# Minibinder mutations against molybdopterin converting factor subunit 1

The target was molybdopterin converting factor subunit 1 from a Euryarchaeota archaeon.

Target sequence: MKIRYFATLRDLSGVEEEEYLVLKEPTVEKVFSELKARHPALNSQKNVLFAVNEKFADPKTKVKNDDVLAVFPPVSGG

Starting minibinder: SPDNLVSLVQELYQYFYGPPPKNSPEYKALERGKEAYRRGGREAAIKELLKSKSPEFRAFVRAFLKEEKKYQQ

The two are predicted to dock like this:
Amino acid sequence: MKIRYFATLRDLSGVEEEEYLVLKEPTVEKVFSELKARHPALNSQKNVLFAVNEKFADPKTKVKNDDVLAVFPPVSGG
Amino acid sequence: SPDNLVSLVQELYQYFYGPPPKNSPEYKALERGKEAYRRGGREAAIKELLKSKSPEFRAFVRAFLKEEKKYQQ
Repeated sequence: MKIRYFATLRDLSGVEEEEYLVLKEPTVEKVFSELKARHPALNSQKNVLFAVNEKFADPKTKVKNDDVLAVFPPVSGG
Repeated sequence: SPDNLVSLVQELYQYFYGPPPKNSPEYKALERGKEAYRRGGREAAIKELLKSKSPEFRAFVRAFLKEEKKYQQ
């Protein structure tokens, strides 16, 4: 699947986008926990928002290899 | 920082729908939103973004704000 990083998350990951192979239709939150292992700087962002295939998604949403996961921060809302 | 509410809304809108045509309701709302943010911050910007004549753009802004709100509880 494709991962897209926006705003401060792009700086923390060091890439705008990357490929991620999924095997068993994991949840968004599972995928993101593995992305934090790949890019430890992502752990400095307390809260993260998600979209799957251009729709806002919650962390329990399941994903497949043909999906695009966008990750972005909440803004000034703390 | 250039990573304010309006710049992120613009970046995500362009990712979802492509860049809005110049002088479209979406383009104008983003430009007014940037100006309002400089003048009066987040609340002024939200007010300007939601004045857009584009129902689809207003729905996008509301959906983004709804997602953000989940972190304030």

All structures and outcomes here came from computation, and none was measured in the lab.

## Binder position 16 and the target's Ala51 to Phe56

The first variant, p.Phe16Tyr, scored below the starting design, which served as the parent. Phe16, in the binder's helix 1, had packed against the target's Ala51, Glu54 and Phe56. Tyrosine kept only Glu54, and the neighbouring binder Tyr15 shifted its contacts. The added hydroxyl probably fitted poorly against this largely nonpolar patch.

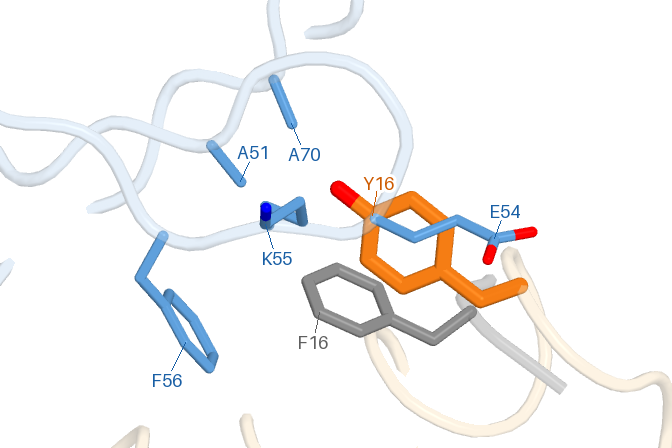
p.Phe16Tyr beside target Ala51, Glu54 and Phe56, with the old side chain in gray, the new one in orange and target residues in blue. The close-ups each come from a single predicted structure, whose polar contacts are dashed; the discussion ignores those that don't recur across predictions.

With p.Phe16His, computed binding went down sharply. No reliable pose emerged, so there were no new contacts to compare. A smaller, more polar ring may have been a poor cover for the target's Ala51 and Phe56.

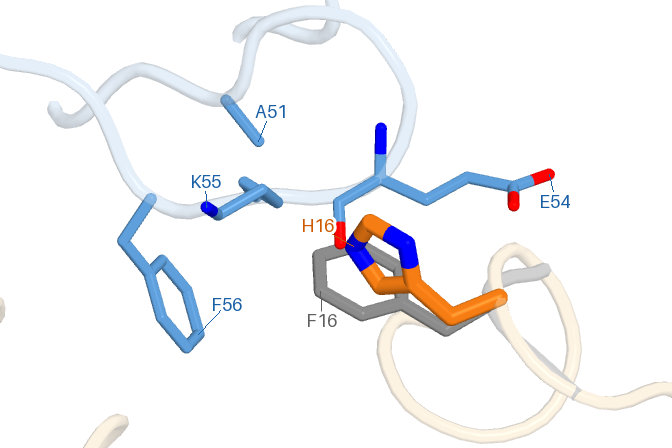
p.Phe16His laid onto the parent's pose, near target Ala51, Glu54, Lys55 and Phe56.

The pair p.Phe16Tyr + p.Phe60Met scored far below the parent. Both original rings, including Phe60 in binder helix 4, had rested on the target's Phe56, and the variant could not be placed with confidence. Since Tyr16 alone had cost less, disturbing Phe56 from both helices plausibly compounded the damage.

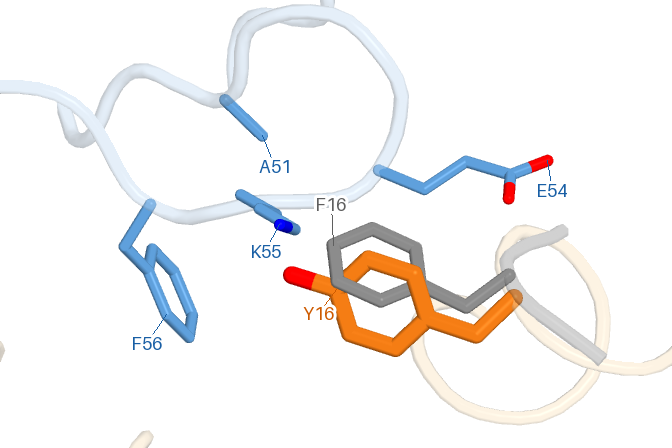
p.Phe16Tyr from the double variant, with target Ala51, Glu54, Lys55 and Phe56.

## Binder position 11 and the target's Arg10

p.Glu11Ser was predicted to impair binding. Glu11, in binder helix 1, had formed a salt bridge with the target's Arg10. Short, uncharged serine could not replace it and only grazed target Phe6, which suggested that the charge pair mattered.

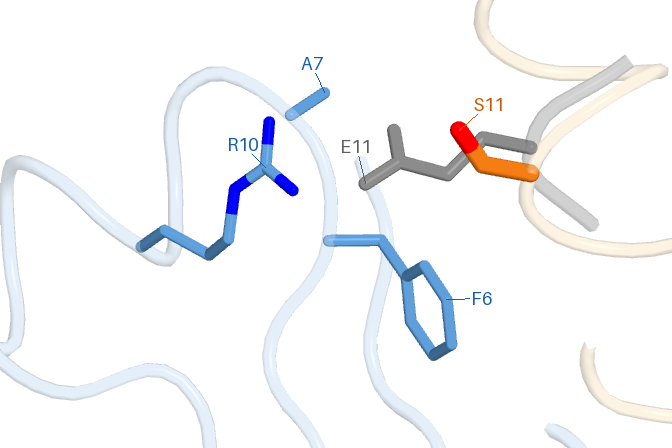
p.Glu11Ser near target Phe6, Ala7 and Arg10.

Computed binding went down with p.Glu11Asp + p.Glu68Arg. Aspartate preserved the bridge to target Arg10. In binder helix 4, Glu68 had packed on the target's Leu49 and Pro74 and hydrogen-bonded to the Val75 backbone, whereas arginine merely brushed Leu49 and Val75. That made position 68 the likelier cause, though this pair could not prove it.

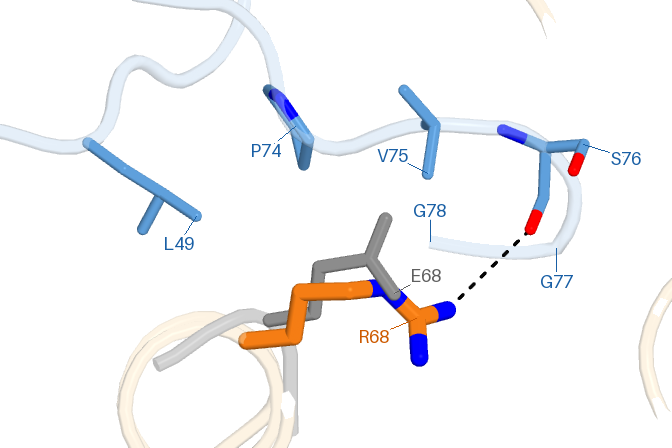
p.Glu68Arg from the double variant, beside target Leu49, Pro74 and Val75.

On its own, p.Glu11Asp scored about level with the parent, which stayed in place. The shorter acid still reached the target's Arg10 and also packed on Phe6. Negative charge seemed more important here than exact length, and the previous loss now pointed more firmly to Arg68.

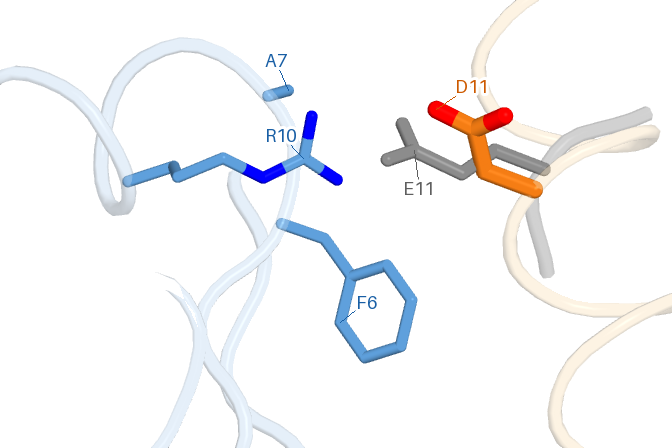
p.Glu11Asp with target Phe6, Ala7 and Arg10.

## Helix 4 and the binder's N-terminal loop

p.Phe60Trp left computed binding essentially unchanged and was not carried forward. Tryptophan lay against the target's Phe56 as phenylalanine had. Nearby, binder Phe16 traded target Phe56 for Asn53, so the larger ring apparently rearranged the packing without improving it.

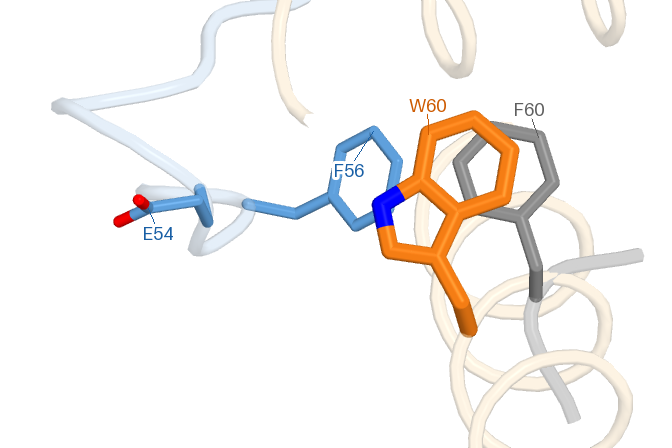
p.Phe60Trp next to target Glu54 and Phe56.

p.Asn4Ser also made no real predicted difference, and the parent remained. Both side chains, in the binder's N-terminal loop, only skimmed the target's Val75, leaving little to gain or lose.

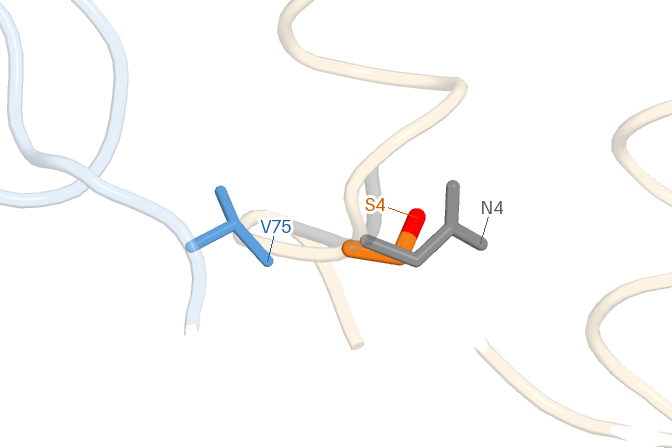
p.Asn4Ser near target Val75.

The combination p.Phe64Val + p.Glu68Met was predicted to impair binding severely. Binder Phe64 had spanned the target's Phe56 and Phe72, but valine reached only Phe56. Met68 touched target Val75 without glutamate's backbone hydrogen bond or its packing on Leu49 and Pro74. Binder Phe60 also came off Phe56. Helix 4 may have seated differently, but the two mutations' effects could not be separated.

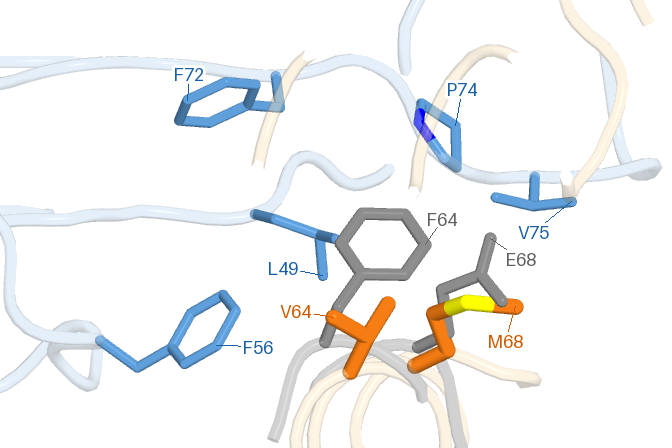
p.Phe64Val + p.Glu68Met with target Leu49, Phe56, Phe72, Pro74 and Val75.

Taken alone, p.Glu68Arg scored below the parent. Arginine packed on the target's Pro74 and Val75 and hydrogen-bonded to the Pro74 backbone, but gave up Leu49. Binder Leu12 also lost target Phe6, and binder Phe64 lost Phe72. The new hydrogen bond apparently did not make up for the lost nonpolar packing.

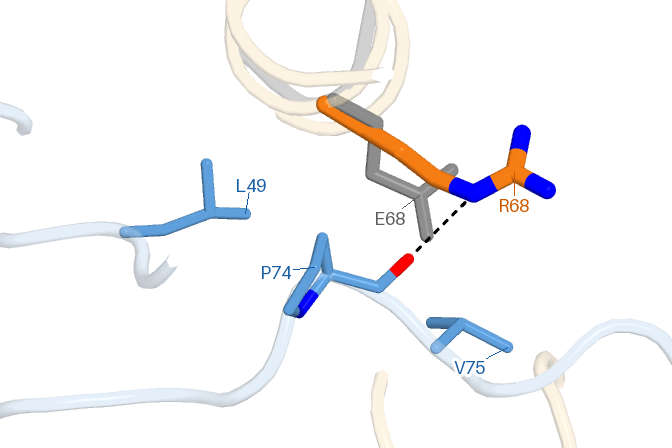
p.Glu68Arg beside target Leu49, Pro74 and Val75.

## The target's strand face and the edges of the interface

Computed binding dropped steeply with p.Tyr15Ile. Tyr15, in binder helix 1, had stretched across the target's strand residues Arg4, Phe6 and Ala70 and loop residue Glu54. The isoleucine variant had no dependable pose. Hydrophobicity alone was probably insufficient where a broad, flat ring had lain.

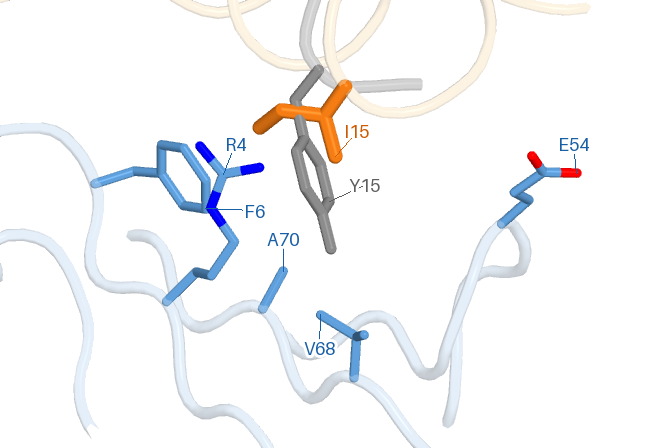
p.Tyr15Ile with target Arg4, Phe6, Glu54, Val68 and Ala70.

p.Tyr15Val + p.Glu67Asn likewise scored far below the parent, and its placement was uncertain. It removed the same ring and shortened Glu67, which had leaned on target Phe56 from binder helix 4. Given the isoleucine result, valine could have been enough to explain the loss, although Asn67 was not tested separately.

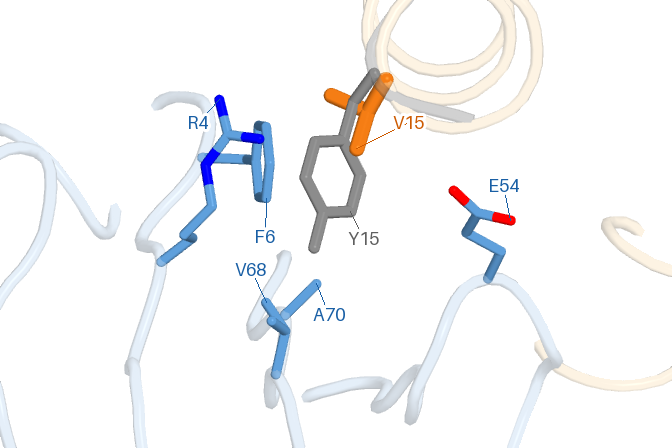
p.Tyr15Val from the double variant, with target Arg4, Phe6, Glu54, Val68 and Ala70.

With p.Glu67Ala, computed binding held about steady, and the parent was retained. Alanine still touched the target's Phe56, suggesting that the carboxylate had added little. Binder Tyr15 lost target Glu54 and Ala70, as it had with Asp11 and Trp60, so those particular shifts seemed to carry little cost.

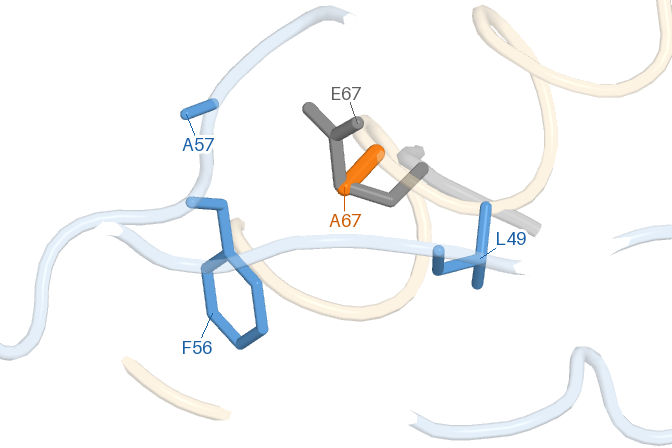
p.Glu67Ala near target Leu49, Phe56 and Ala57.

p.Asp3Tyr + p.Tyr15Trp was predicted to improve binding and became the new parent. In the binder's N-terminal loop, Asp3 had packed on the target's Ala7 and Thr8 while sitting near the like charge of target Asp11. Tyrosine kept that packing and hydrogen-bonded to Asp11 instead. Trp15 retained target Phe6, Glu54 and Ala70 and extended onto Ala51 and Val68, though Arg4 was absent from its contacts in this model. Relief of repulsion and wider nonpolar coverage were both plausible gains, and neither was isolated.

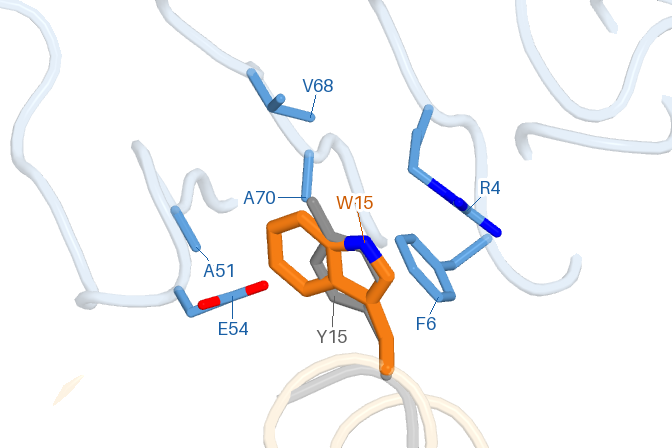
p.Tyr15Trp from the double variant, over target Phe6, Ala51, Glu54, Val68 and Ala70.

## Around the target's Phe6 and Phe72

p.Leu12Val scored below this new parent. From binder helix 1, leucine had bridged the target's Phe6 and Phe72, while valine touched only Phe72. The shorter side chain probably left a gap beside Phe6.

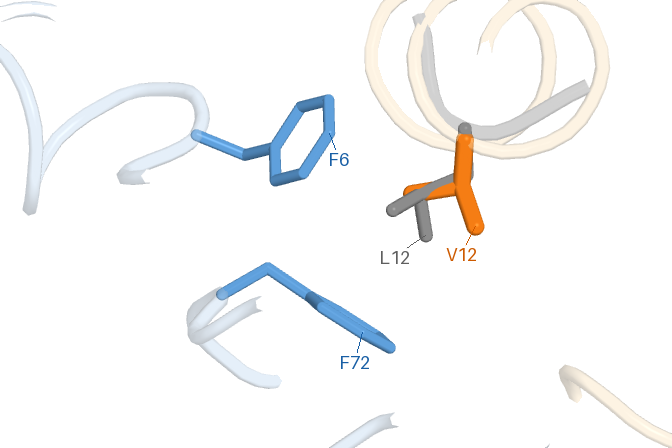
p.Leu12Val with target Phe6 and Phe72.

For p.Glu11Arg + p.Phe64Tyr, computed binding went down. Binder Arg11 still packed on the target's Phe6, but put a positive charge beside Arg10 where the salt bridge had been. Binder Tyr64 kept phenylalanine's contacts with target Phe56 and Phe72. Charge reversal was the more obvious explanation, though a cost from the hydroxyl could not be excluded.

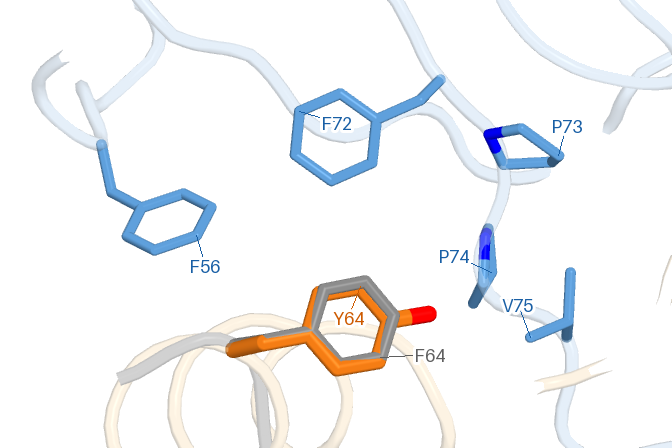
p.Phe64Tyr from the double variant, beside target Phe56, Phe72 and Pro74.

Computed binding went up with p.Glu68Met, which joined Tyr3 and Trp15 in the parent. Methionine gave up the hydrogen bond to the target's Val75 backbone but packed on Leu49, Phe72, Pro74 and Val75. Binder Lys70 gained target Leu49, binder Tyr71 gained Pro74, and binder Glu11 bonded to the Ala7 backbone, although binder Phe64 lost Phe72 and Leu8 lost Pro73. A flexible, nonpolar side chain seemed to suit this hydrophobic patch. Its earlier poor showing therefore probably reflected the accompanying Val64, though the parent had also changed since then.

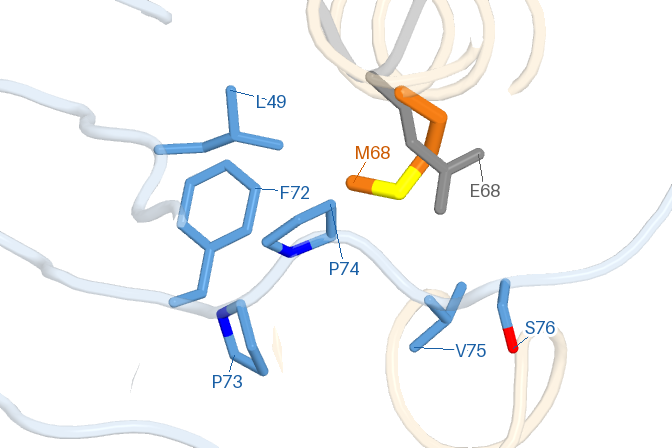
p.Glu68Met among target Leu49, Phe72, Pro74 and Val75.

p.Glu11Thr was predicted to impair binding heavily. Threonine retained packing on the target's Phe6 but lost both the Arg10 salt bridge and the Ala7 backbone hydrogen bond. Binder Tyr3 also lost its packing on target Asp11. As with serine, a small hydroxyl appeared unable to stand in for the acid.

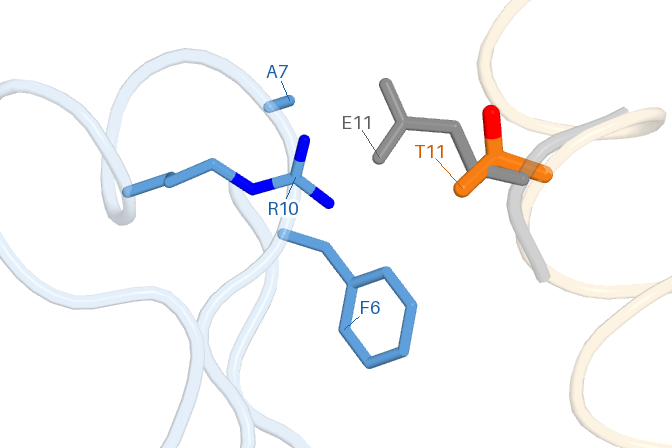
p.Glu11Thr near target Phe6, Ala7 and Arg10.

The variant p.Tyr3Asp + p.Trp15Asp scored far below the parent. Binder Asp3 bonded to the target's Thr8 backbone but lost tyrosine's packing and its hydrogen bond to target Asp11. Binder Asp15 formed a salt bridge with target Arg4 and touched Phe6, yet abandoned Ala51, Glu54, Val68 and Ala70. The individual costs were unresolved, but the new charge pair did not offset them.

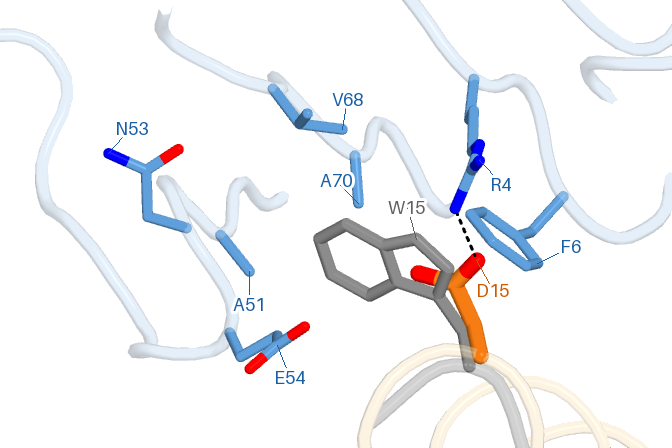
p.Trp15Asp from the double variant, with target Arg4, Phe6, Ala51, Val68 and Ala70.

## What the target wanted from a binder

The best design carried p.Asp3Tyr + p.Tyr15Trp + p.Glu68Met. It scored far above the starting design and had a confidently predicted interface.

Final minibinder: SPYNLVSLVQELYQWFYGPPPKNSPEYKALERGKEAYRRGGREAAIKELLKSKSPEFRAFVRAFLKEMKKYQQ

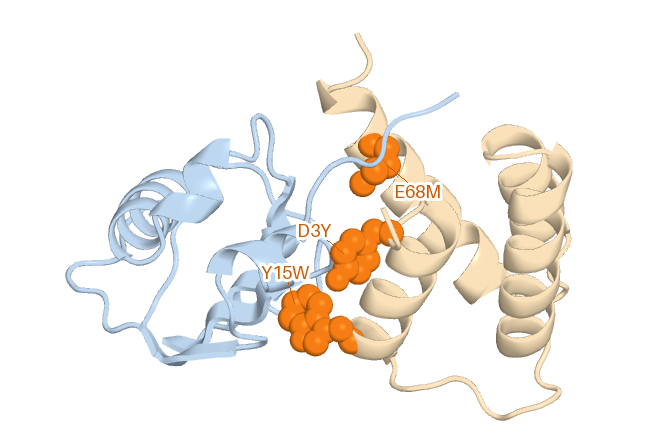
The final complex, with the target in pale blue, the binder in pale orange and the side chains that differ from the start as orange spheres.

The predictions favored a broad nonpolar interface built from binder helices 1 and 4. In helix 1, that meant a large aromatic at position 15 over the target's Phe6, Ala51, Val68 and Ala70, phenylalanine at 16 against Ala51 and Phe56, and leucine at 12 reaching both Phe6 and Phe72. In helix 4, they favored methionine at 68 against target Leu49, Phe72, Pro74 and Val75, with aromatics at 60 and probably 64 around Phe56.

The clearest polar preference was an acid at binder position 11 facing target Arg10. Tyrosine at binder position 3 complemented target Asp11, although its benefit was seen only together with Trp15. Binder positions 4 and 67 tolerated serine and alanine, respectively.

The changes to avoid, by these predictions, were small or branched side chains at 15, more polar rings at 16, shortening at 12 and probably 64, loss of the negative charge at 11, and arginine at 68.